Editing a nanobody against a MerR-type protein from Hahella

The starting design is a nanobody that lies across a mostly helical surface, holding it with all three CDR loops and part of its framework. Its target is an HTH merR-type domain-containing protein from Hahella, possibly just one domain of it. Every structure and outcome here comes from computer prediction, and none has been tested in the laboratory.

Target sequence: MAREIKIDVTYSFTLGELSDRAGVSPDFILELVDLGVLEPTRKDKVLIFESRSLARLQRARRLQRDLDVNLPGIAMCLDLLDEIKQLRWEIDNLRRLHKSEFEE

Starting nanobody: QVQLVETGGGLVQAGGSLRLSCAASGNTSFLDAFGWFRQAPGKQRELVAAIFPGVPDIYADSVKGRFTISRDNTKGSVYLQMNSLKPEDTAVYYCAALAEDDDLGFSFYWGRGTQVTVSS

Predicted structure:
């Protein structure tokens, strides 16, 4: 992650492109949109998905296969996992700052 | 090796209450989140409630205002207080725990389940 230059490039997918990249049916993607798990925009009556939608979709597929949980349950699990990941990132950043100050 | 054991299930009349307990034992220090799932016969398993420190507790819409998840960190136990029970709450209730790995991986640990039956 850290080696790649952060270029402010917007990657987006149509429904078909996202379906192909994630290896899931378009119907599964549309169900996640209905549940608010994925929030595409409409451009000229076409749904456009941002790059973060791919990672969320892949996690949803994994939860579906591994847990045999209904789609509302998958949506709730994804929200929880996002919050855990964010809190861990913040904790790790705080720890690196304190470690750096200590070792100075 | 994590072990989860549910207790507190049983038969109750509609409008009644039950409190489920989940005892977690073994090497549990790496577990991030805990939750309760339920599965009625012939239906998919659904998430009922989940708890993680620093995150608001989450609940399925069907149980909001009636069920409360809580955790006793001293005992390592997780609870589900179920009030105003309805026949549609009838299911096997499973305690679950989650540990998230660095690379988008995660592990789930399941209890054996406890039957809750709500009669009309």
């Amino acid at each position: 992650m850290a080696r790649e230059i952060k270029i402010d490039v917007t990657y987006s997918f149509t429904l078909g492109e996202l379906s192909d990249r994630a290896g899931v049916s378009p119907d599964f993607i549309l169900e996640l949109v209905d549940l608010g798990v994925l929030e595409p925009t409409r451009k000229d009556k076409v749904l456009i998905f941002e790059s973060r939608s791919l990672a969320r979709l892949q996690r949803a597929r994994r939860l579906q296969r591994d847990l045999d949980v209904n789609l509302p349950g998958i949506a709730m699990c994804l929200d929880l996992l996002d919050e855990i990941k964010q809190l861990r990132w913040e904790i790790d950043n705080l720890r690196r700052l304190h470690k750096s100050e200590f070792e100075e | 090796q994590v072990q989860l054991v549910e207790t507190g299930g049983g038969l109750v009349q509609a409008g009644g209450s039950l409190r489920l307990s989940c005892a977690a034992s073994g090497n549990t220090s790496f577990l991030d989140a805990f939750g309760w799932f339920r599965q009625a016969p012939g239906k998919q398993r659904e998430l009922v409630a989940a708890i993680f420190p620093g995150v608001p507790d989450i609940y399925a819409d069907s149980v909001k205002g009636r069920f409360t998840i809580s955790r006793d960190n001293t005992k390592g136990s997780v609870y589900l207080q179920m009030n105003s029970l309805k026949p549609e709450d009838t299911a096997v209730y499973y305690c679950a725990a989650l540990a998230e790995d660095d690379d988008l991986g995660f592990s789930f640990y399941w209890g054996r389940g406890t039957q809750v039956t709500v009669s009309s």

Numbering is sequential along each chain, with no antibody scheme applied. In CDR1, Asp32 forms a salt bridge with target Arg88. In CDR2, Phe52 rests on target Ile84 and Leu87, Val55 on Glu83, and Ile58 on Met76 and Leu80. In CDR3, Leu98 meets target Leu81, Glu100 pairs with Arg59 and Arg88, and Phe106 and Phe108 cover Arg62, Leu63 and Leu67. The framework adds contacts with target Leu67, Val69, Asn70 and Met76.

All edits are to the nanobody. Each design is made from, and compared with, the baseline, meaning the best design so far.

Design 1. Q: What happens with V55I + F108Y, in CDR2 and CDR3? A: The pair underperforms in silico. Val55 lies against target Glu83, and Phe108 against Leu63 and Leu67. The edits add only a carbon and a hydroxyl group, yet the complex can no longer be modelled reliably. This design alone cannot tell us which edit is responsible.

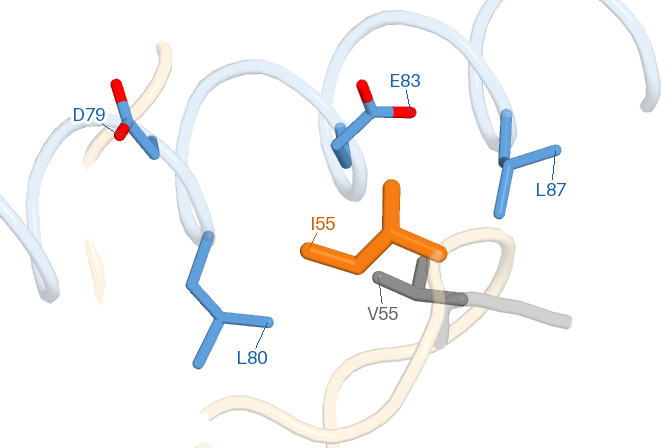
V55I laid onto the baseline pose near target Leu80, Glu83 and Leu87, with the old side chain gray, the new one orange and target residues blue. In every panel, a dashed line is a polar contact in that particular model; only those that persist from model to model count as bonds in the text.

Design 2. Q: How does A33N + F52S fare, in CDR1 and CDR2? A: It is predicted to impair binding. Ala33 only grazes target Leu80 and Ile84, while Phe52 covers Ile84 and Leu87. Both replacements bring polar groups to a greasy surface, and serine also gives up the ring. Either could explain why no dependable pose emerges.

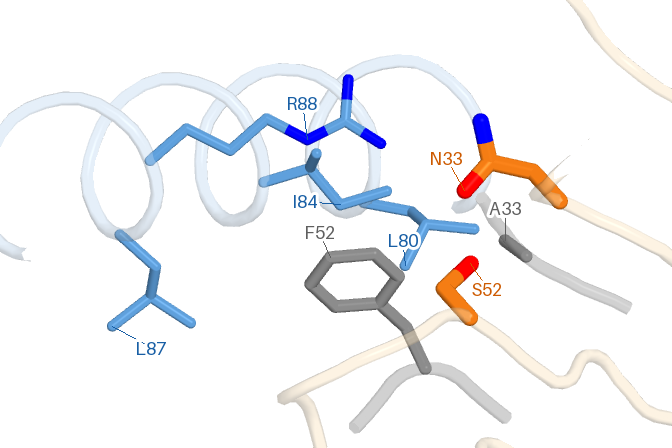
F52S and A33N with target Leu80, Ile84, Leu87 and Arg88.

Design 3. Q: What does F108Y do by itself? A: The modelled interaction gets weaker. The contacts of Phe108 with target Leu63 and Leu67 give way to an uncertain placement of the nanobody. Leucine side chains offer a hydroxyl no hydrogen bond, so burying one here is probably costly. This edit could account for design 1, leaving the effect of V55I unknown.

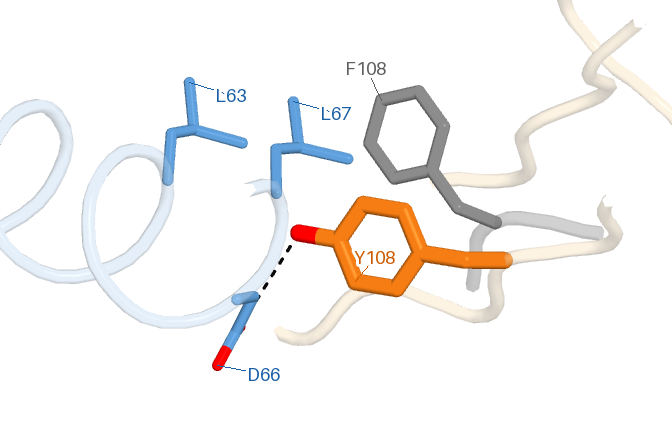
F108Y beside target Leu63, Asp66 and Leu67.

Design 4. Q: What comes of two new aromatic side chains, D32Y + Y59W? A: This design underperforms in silico and has no trustworthy pose. Tyrosine cannot reproduce the salt bridge from Asp32 to target Arg88, while tryptophan enlarges a CDR2 residue that only brushes target Met76. Lost charge and added bulk are both possible causes.

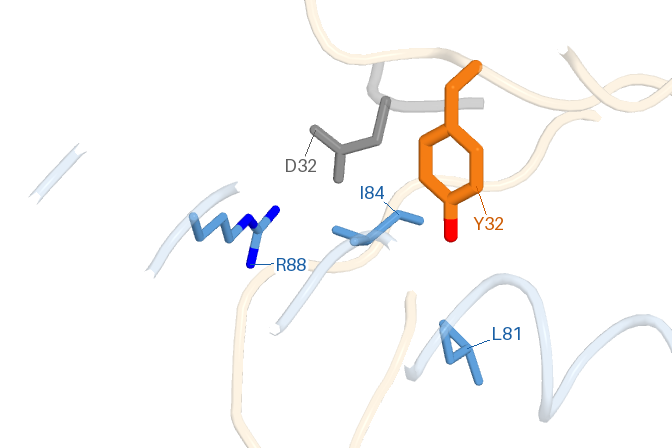
D32Y near target Leu81, Ile84 and Arg88.

Design 5. Q: How about a bigger ring in CDR3, F108W? A: Predicted binding is impaired, and the nanobody's position becomes doubtful. Tryptophan is largely nonpolar, but it is wider than phenylalanine and carries an NH group. The space beside target Leu63 and Leu67 may accept neither extra size nor polarity.

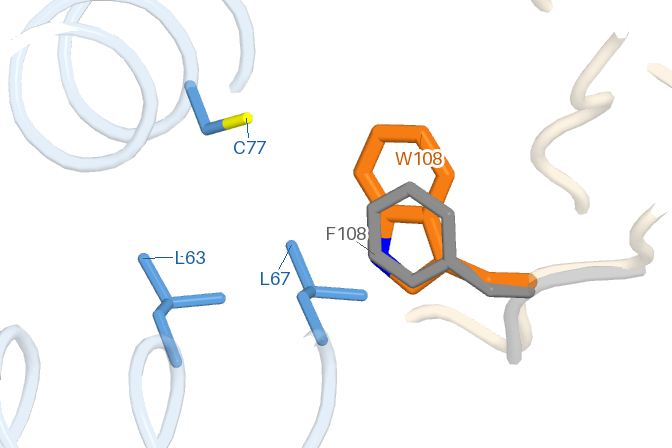
F108W with target Leu63, Leu67 and Cys77.

Design 6. Q: What do two leucines in CDR3 do, E100L + F108L? A: The design is roughly level with the baseline in silico. Position 100 trades its salt bridges to target Arg59 and Arg88, and a backbone hydrogen bond to Arg88, for packing against Ile84 and Arg88. Leu108 still reaches target Leu67 but loses Leu63. A smaller nonpolar residue seems acceptable at 108, and the glutamate dispensable, although the two effects could be cancelling. Neither edit is kept.

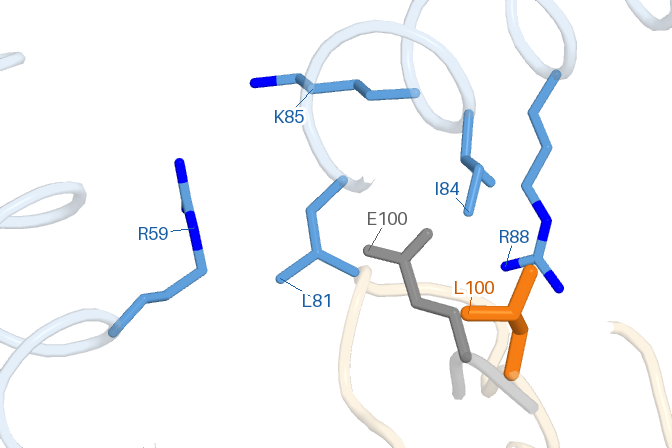
E100L among target Arg59, Leu81, Ile84, Lys85 and Arg88.

Design 7. Q: What if a CDR2 glycine gains a side chain, as in G54Y? A: The modelled interaction weakens. Gly54 makes only glancing contact with target Leu87, and the tyrosine version cannot be placed with confidence. The ring may not fit, or the loop may need a backbone shape that glycine adopts more easily.

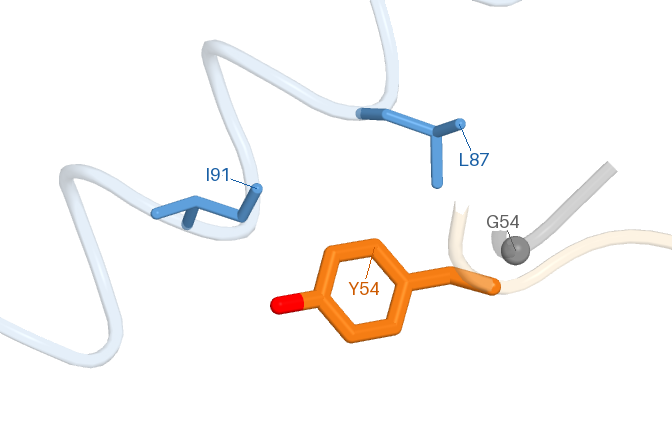
G54Y near target Leu87 and Ile91.

Design 8. Q: What is the effect of F52W, also in CDR2? A: It underperforms in silico. Phe52 sits against target Ile84 and Leu87, whereas tryptophan yields no reliable arrangement. Together with design 2, where serine came with a second edit, this suggests that phenylalanine is about the right size.

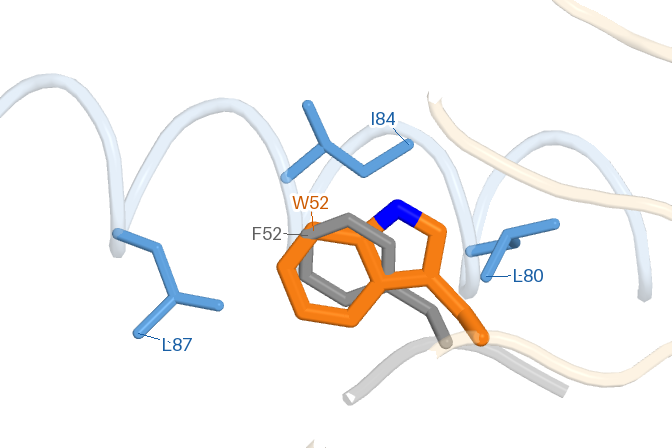
F52W beside target Leu80, Ile84 and Leu87.

Design 9. Q: How does F108Y behave with another CDR3 partner, in L104T + F108Y? A: The combination is predicted to impair binding, and its pose is unresolved. Leu104 merely skims target Arg59 and Arg62, while Phe108 lies on Leu63 and Leu67. Since F108Y does the same alone, we learn only that threonine does not rescue it.

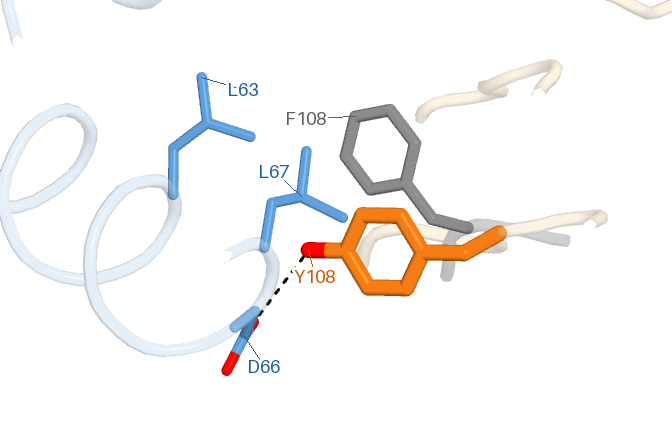
F108Y with target Leu63, Asp66 and Leu67.

Design 10. Q: What does a charge do at this position, with F108D? A: The modelled interaction is weaker, with no convincing pose. Aspartate removes the ring from target Leu63 and Leu67 and substitutes a carboxylate, which prefers water. Of the replacements tried here, only leucine, in design 6, preserves the complex, pointing to a need for a purely nonpolar side chain.

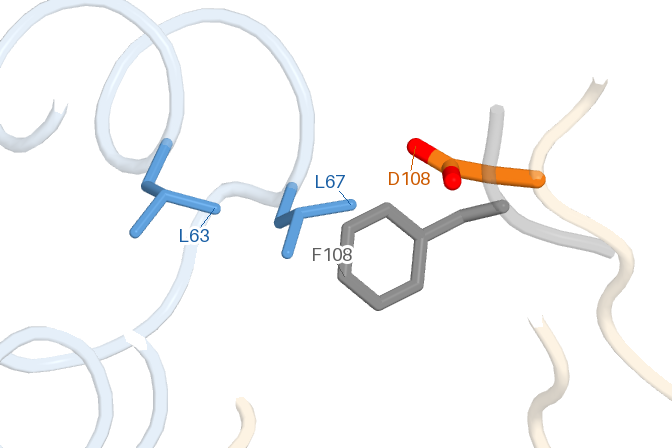
F108D laid onto the baseline pose next to target Leu63 and Leu67.

Design 11. Q: What follows from I58K + L104W, in CDR2 and CDR3? A: The pair outperforms in silico and becomes the baseline. Position 58 gives up packing against target Met76 and Leu80, and the long lysine forms a salt bridge with Glu83. Trp104 only grazes target Arg62, where leucine grazed Arg59 as well. The charge pair is the more visible explanation, but neither edit is tested alone, so the credit stays shared.

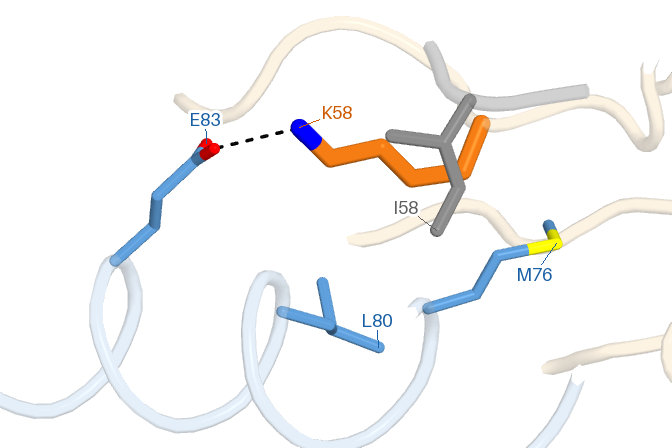
I58K with target Met76, Leu80 and Glu83.

Design 12. Q: And a larger ring at another CDR3 site, F106W? A: It is predicted to improve binding and is carried forward. In the current baseline, Phe106 touches target Leu81 and makes a backbone hydrogen bond to Arg62. Tryptophan keeps both and adds packing against Arg59, Arg62 and Leu63. Its broad face probably suits this mix of leucines and long arginine side chains. The same substitution underperforms at 108, so the surroundings matter as much as the residue.

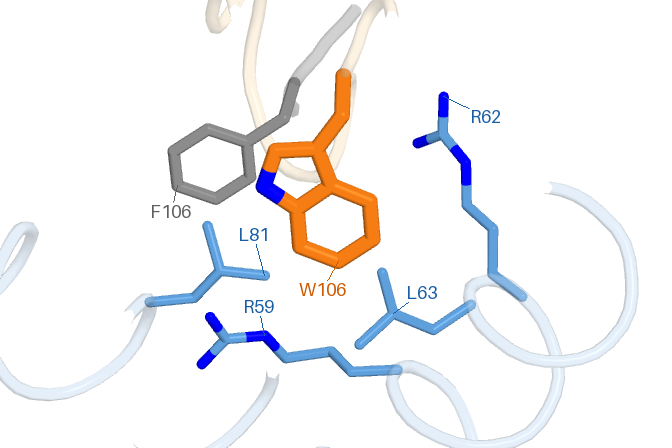
F106W among target Arg59, Arg62, Leu63 and Leu81.

Design 13. Q: What happens with L98H, near the start of CDR3? A: The modelled interaction gets much weaker. Leu98 makes a nonpolar contact with target Leu81, and with histidine the complex has no credible pose. A flat, polar ring is probably a poor match for this hydrophobic part of the helix.

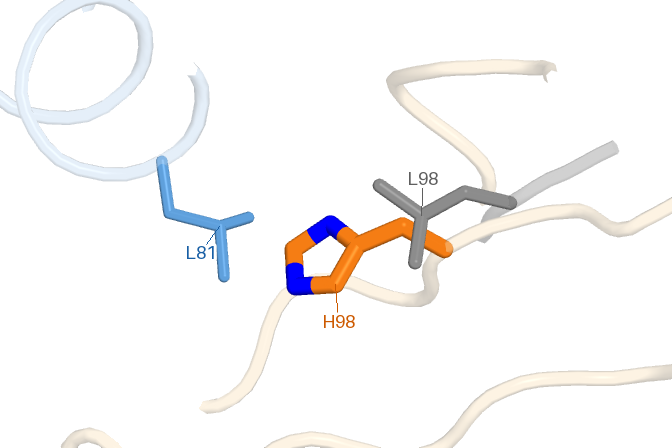
L98H next to target Leu81.

Design 14. Q: What does proline do in CDR1, with D32P? A: Predicted binding is essentially unchanged, and the edit is not kept. The salt bridge to target Arg88 disappears, and Pro32 makes no consistent contact. Nanobody Trp106 also loses its packing against target Arg62. The contacts do not explain why these losses cost so little, but the bridge appears optional in this baseline, which cautions against blaming its loss for design 4.

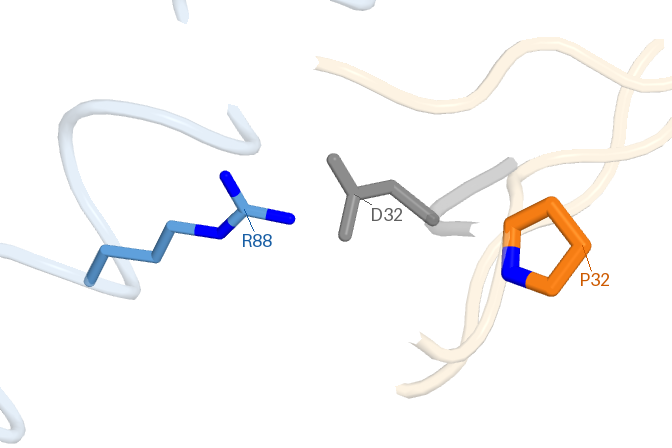
D32P near target Arg88.

Design 15. Q: How does A50Y, at the start of CDR2, compare? A: It outperforms in silico, giving a new baseline. Ala50 scarcely reaches target Leu80. Tyrosine lies against Met76 and Leu80 and hydrogen-bonds to Glu83. Nanobody Ala33 and Phe52 also gain contact with target Leu80, and Asp32 with Ile84. The ring seems to fill a gap, and unlike at 108, the hydroxyl has an evident partner.

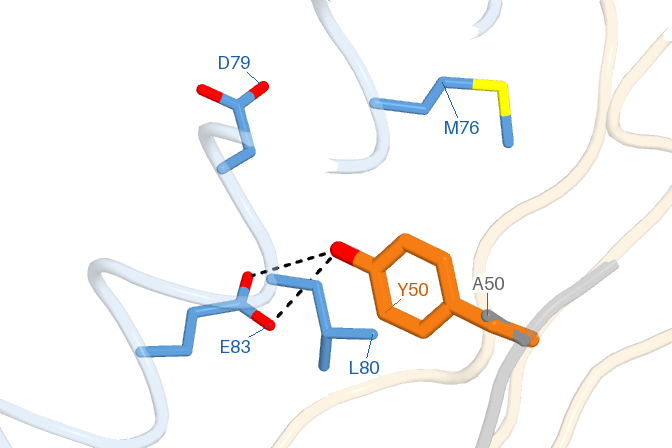
A50Y with target Met76, Asp79, Leu80 and Glu83.

Design 16. Q: What about a shorter, uncharged residue in CDR3, E100S? A: The modelled interaction gets stronger, and the edit joins the baseline. By now Glu100 has lost its original salt bridges and instead leans on target Leu81 and Ile84. Serine drops that packing but keeps the backbone hydrogen bond to Arg88, and nanobody Asp102 gains a backbone hydrogen bond to target Lys85. Removing an unpaired charge from a nonpolar surface may let the loop settle.

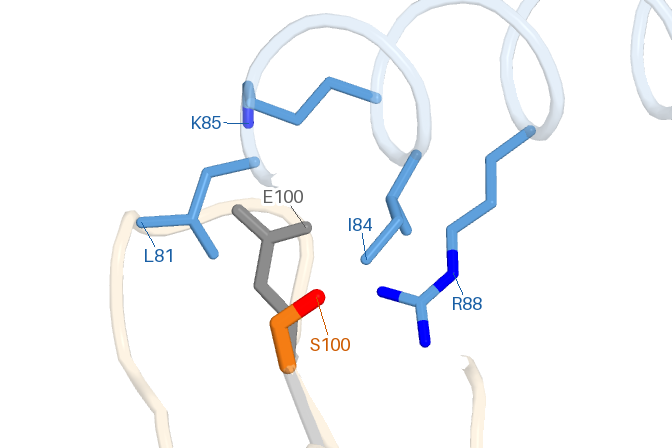
E100S among target Leu81, Ile84, Lys85 and Arg88.

Design 17. Q: What results from Y59R + S100G, in CDR2 and CDR3? A: The pair is predicted to impair binding severely. Locally, little changes: nanobody residue 59 still brushes target Met76, and residue 100 keeps its backbone hydrogen bond to Arg88. However, nanobody Tyr50 and Lys58 both lose their polar links to target Glu83. Arginine may disturb its CDR2 neighbours, or glycine may loosen CDR3; the two cannot be separated.

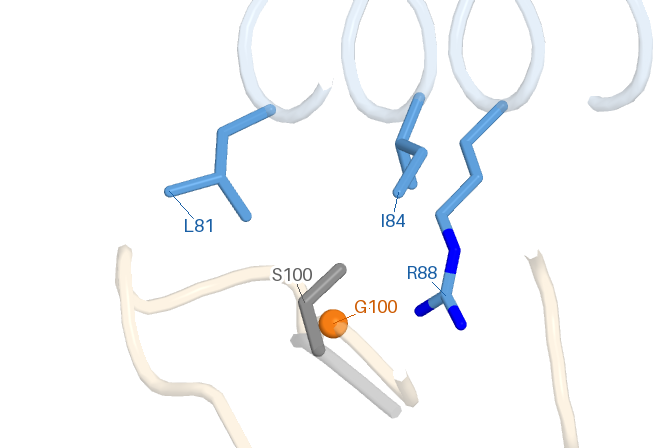
S100G with target Leu81, Ile84 and Arg88.

The best overall is design 16, carrying A50Y + I58K + E100S + L104W + F106W. It far outperforms the starting design in silico, and its interface is predicted with confidence.

Final nanobody: QVQLVETGGGLVQAGGSLRLSCAASGNTSFLDAFGWFRQAPGKQRELVAYIFPGVPDKYADSVKGRFTISRDNTKGSVYLQMNSLKPEDTAVYYCAALASDDDWGWSFYWGRGTQVTVSS

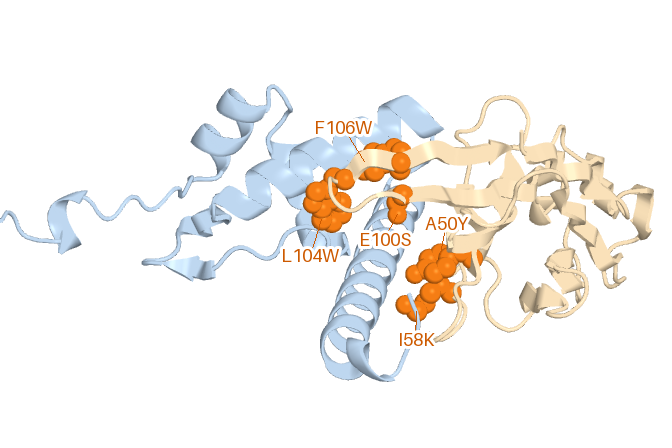
The final complex, with the target pale blue, the nanobody pale orange and the side chains that differ from the start as orange spheres.

What does this target want from a binder? The predictions favor nonpolar cover for its exposed helical residues: nanobody Phe108 on target Leu63 and Leu67, Leu98 on Leu80 and Ile84, and Phe52 on Leu80, Ile84 and Leu87. Large rings suit the region around target Arg59, Arg62 and Leu81, where Trp106 and Trp104 sit in the final model, though only Trp106 is tested alone.

They also favor polar groups that have partners. Nanobody Tyr50 and Lys58 both engage target Glu83, while a small serine at 100 accompanies links from Asp102 to target Lys85 and Arg88. The unedited framework residues Phe37, Gln44 and Arg45 hold the target loop from Asp68 to Asn70.

The predictions argue against polar or charged side chains at nanobody positions 98 and 108, tryptophan at 52 or 108, tyrosine in place of Gly54, and changes that cost the two links to target Glu83.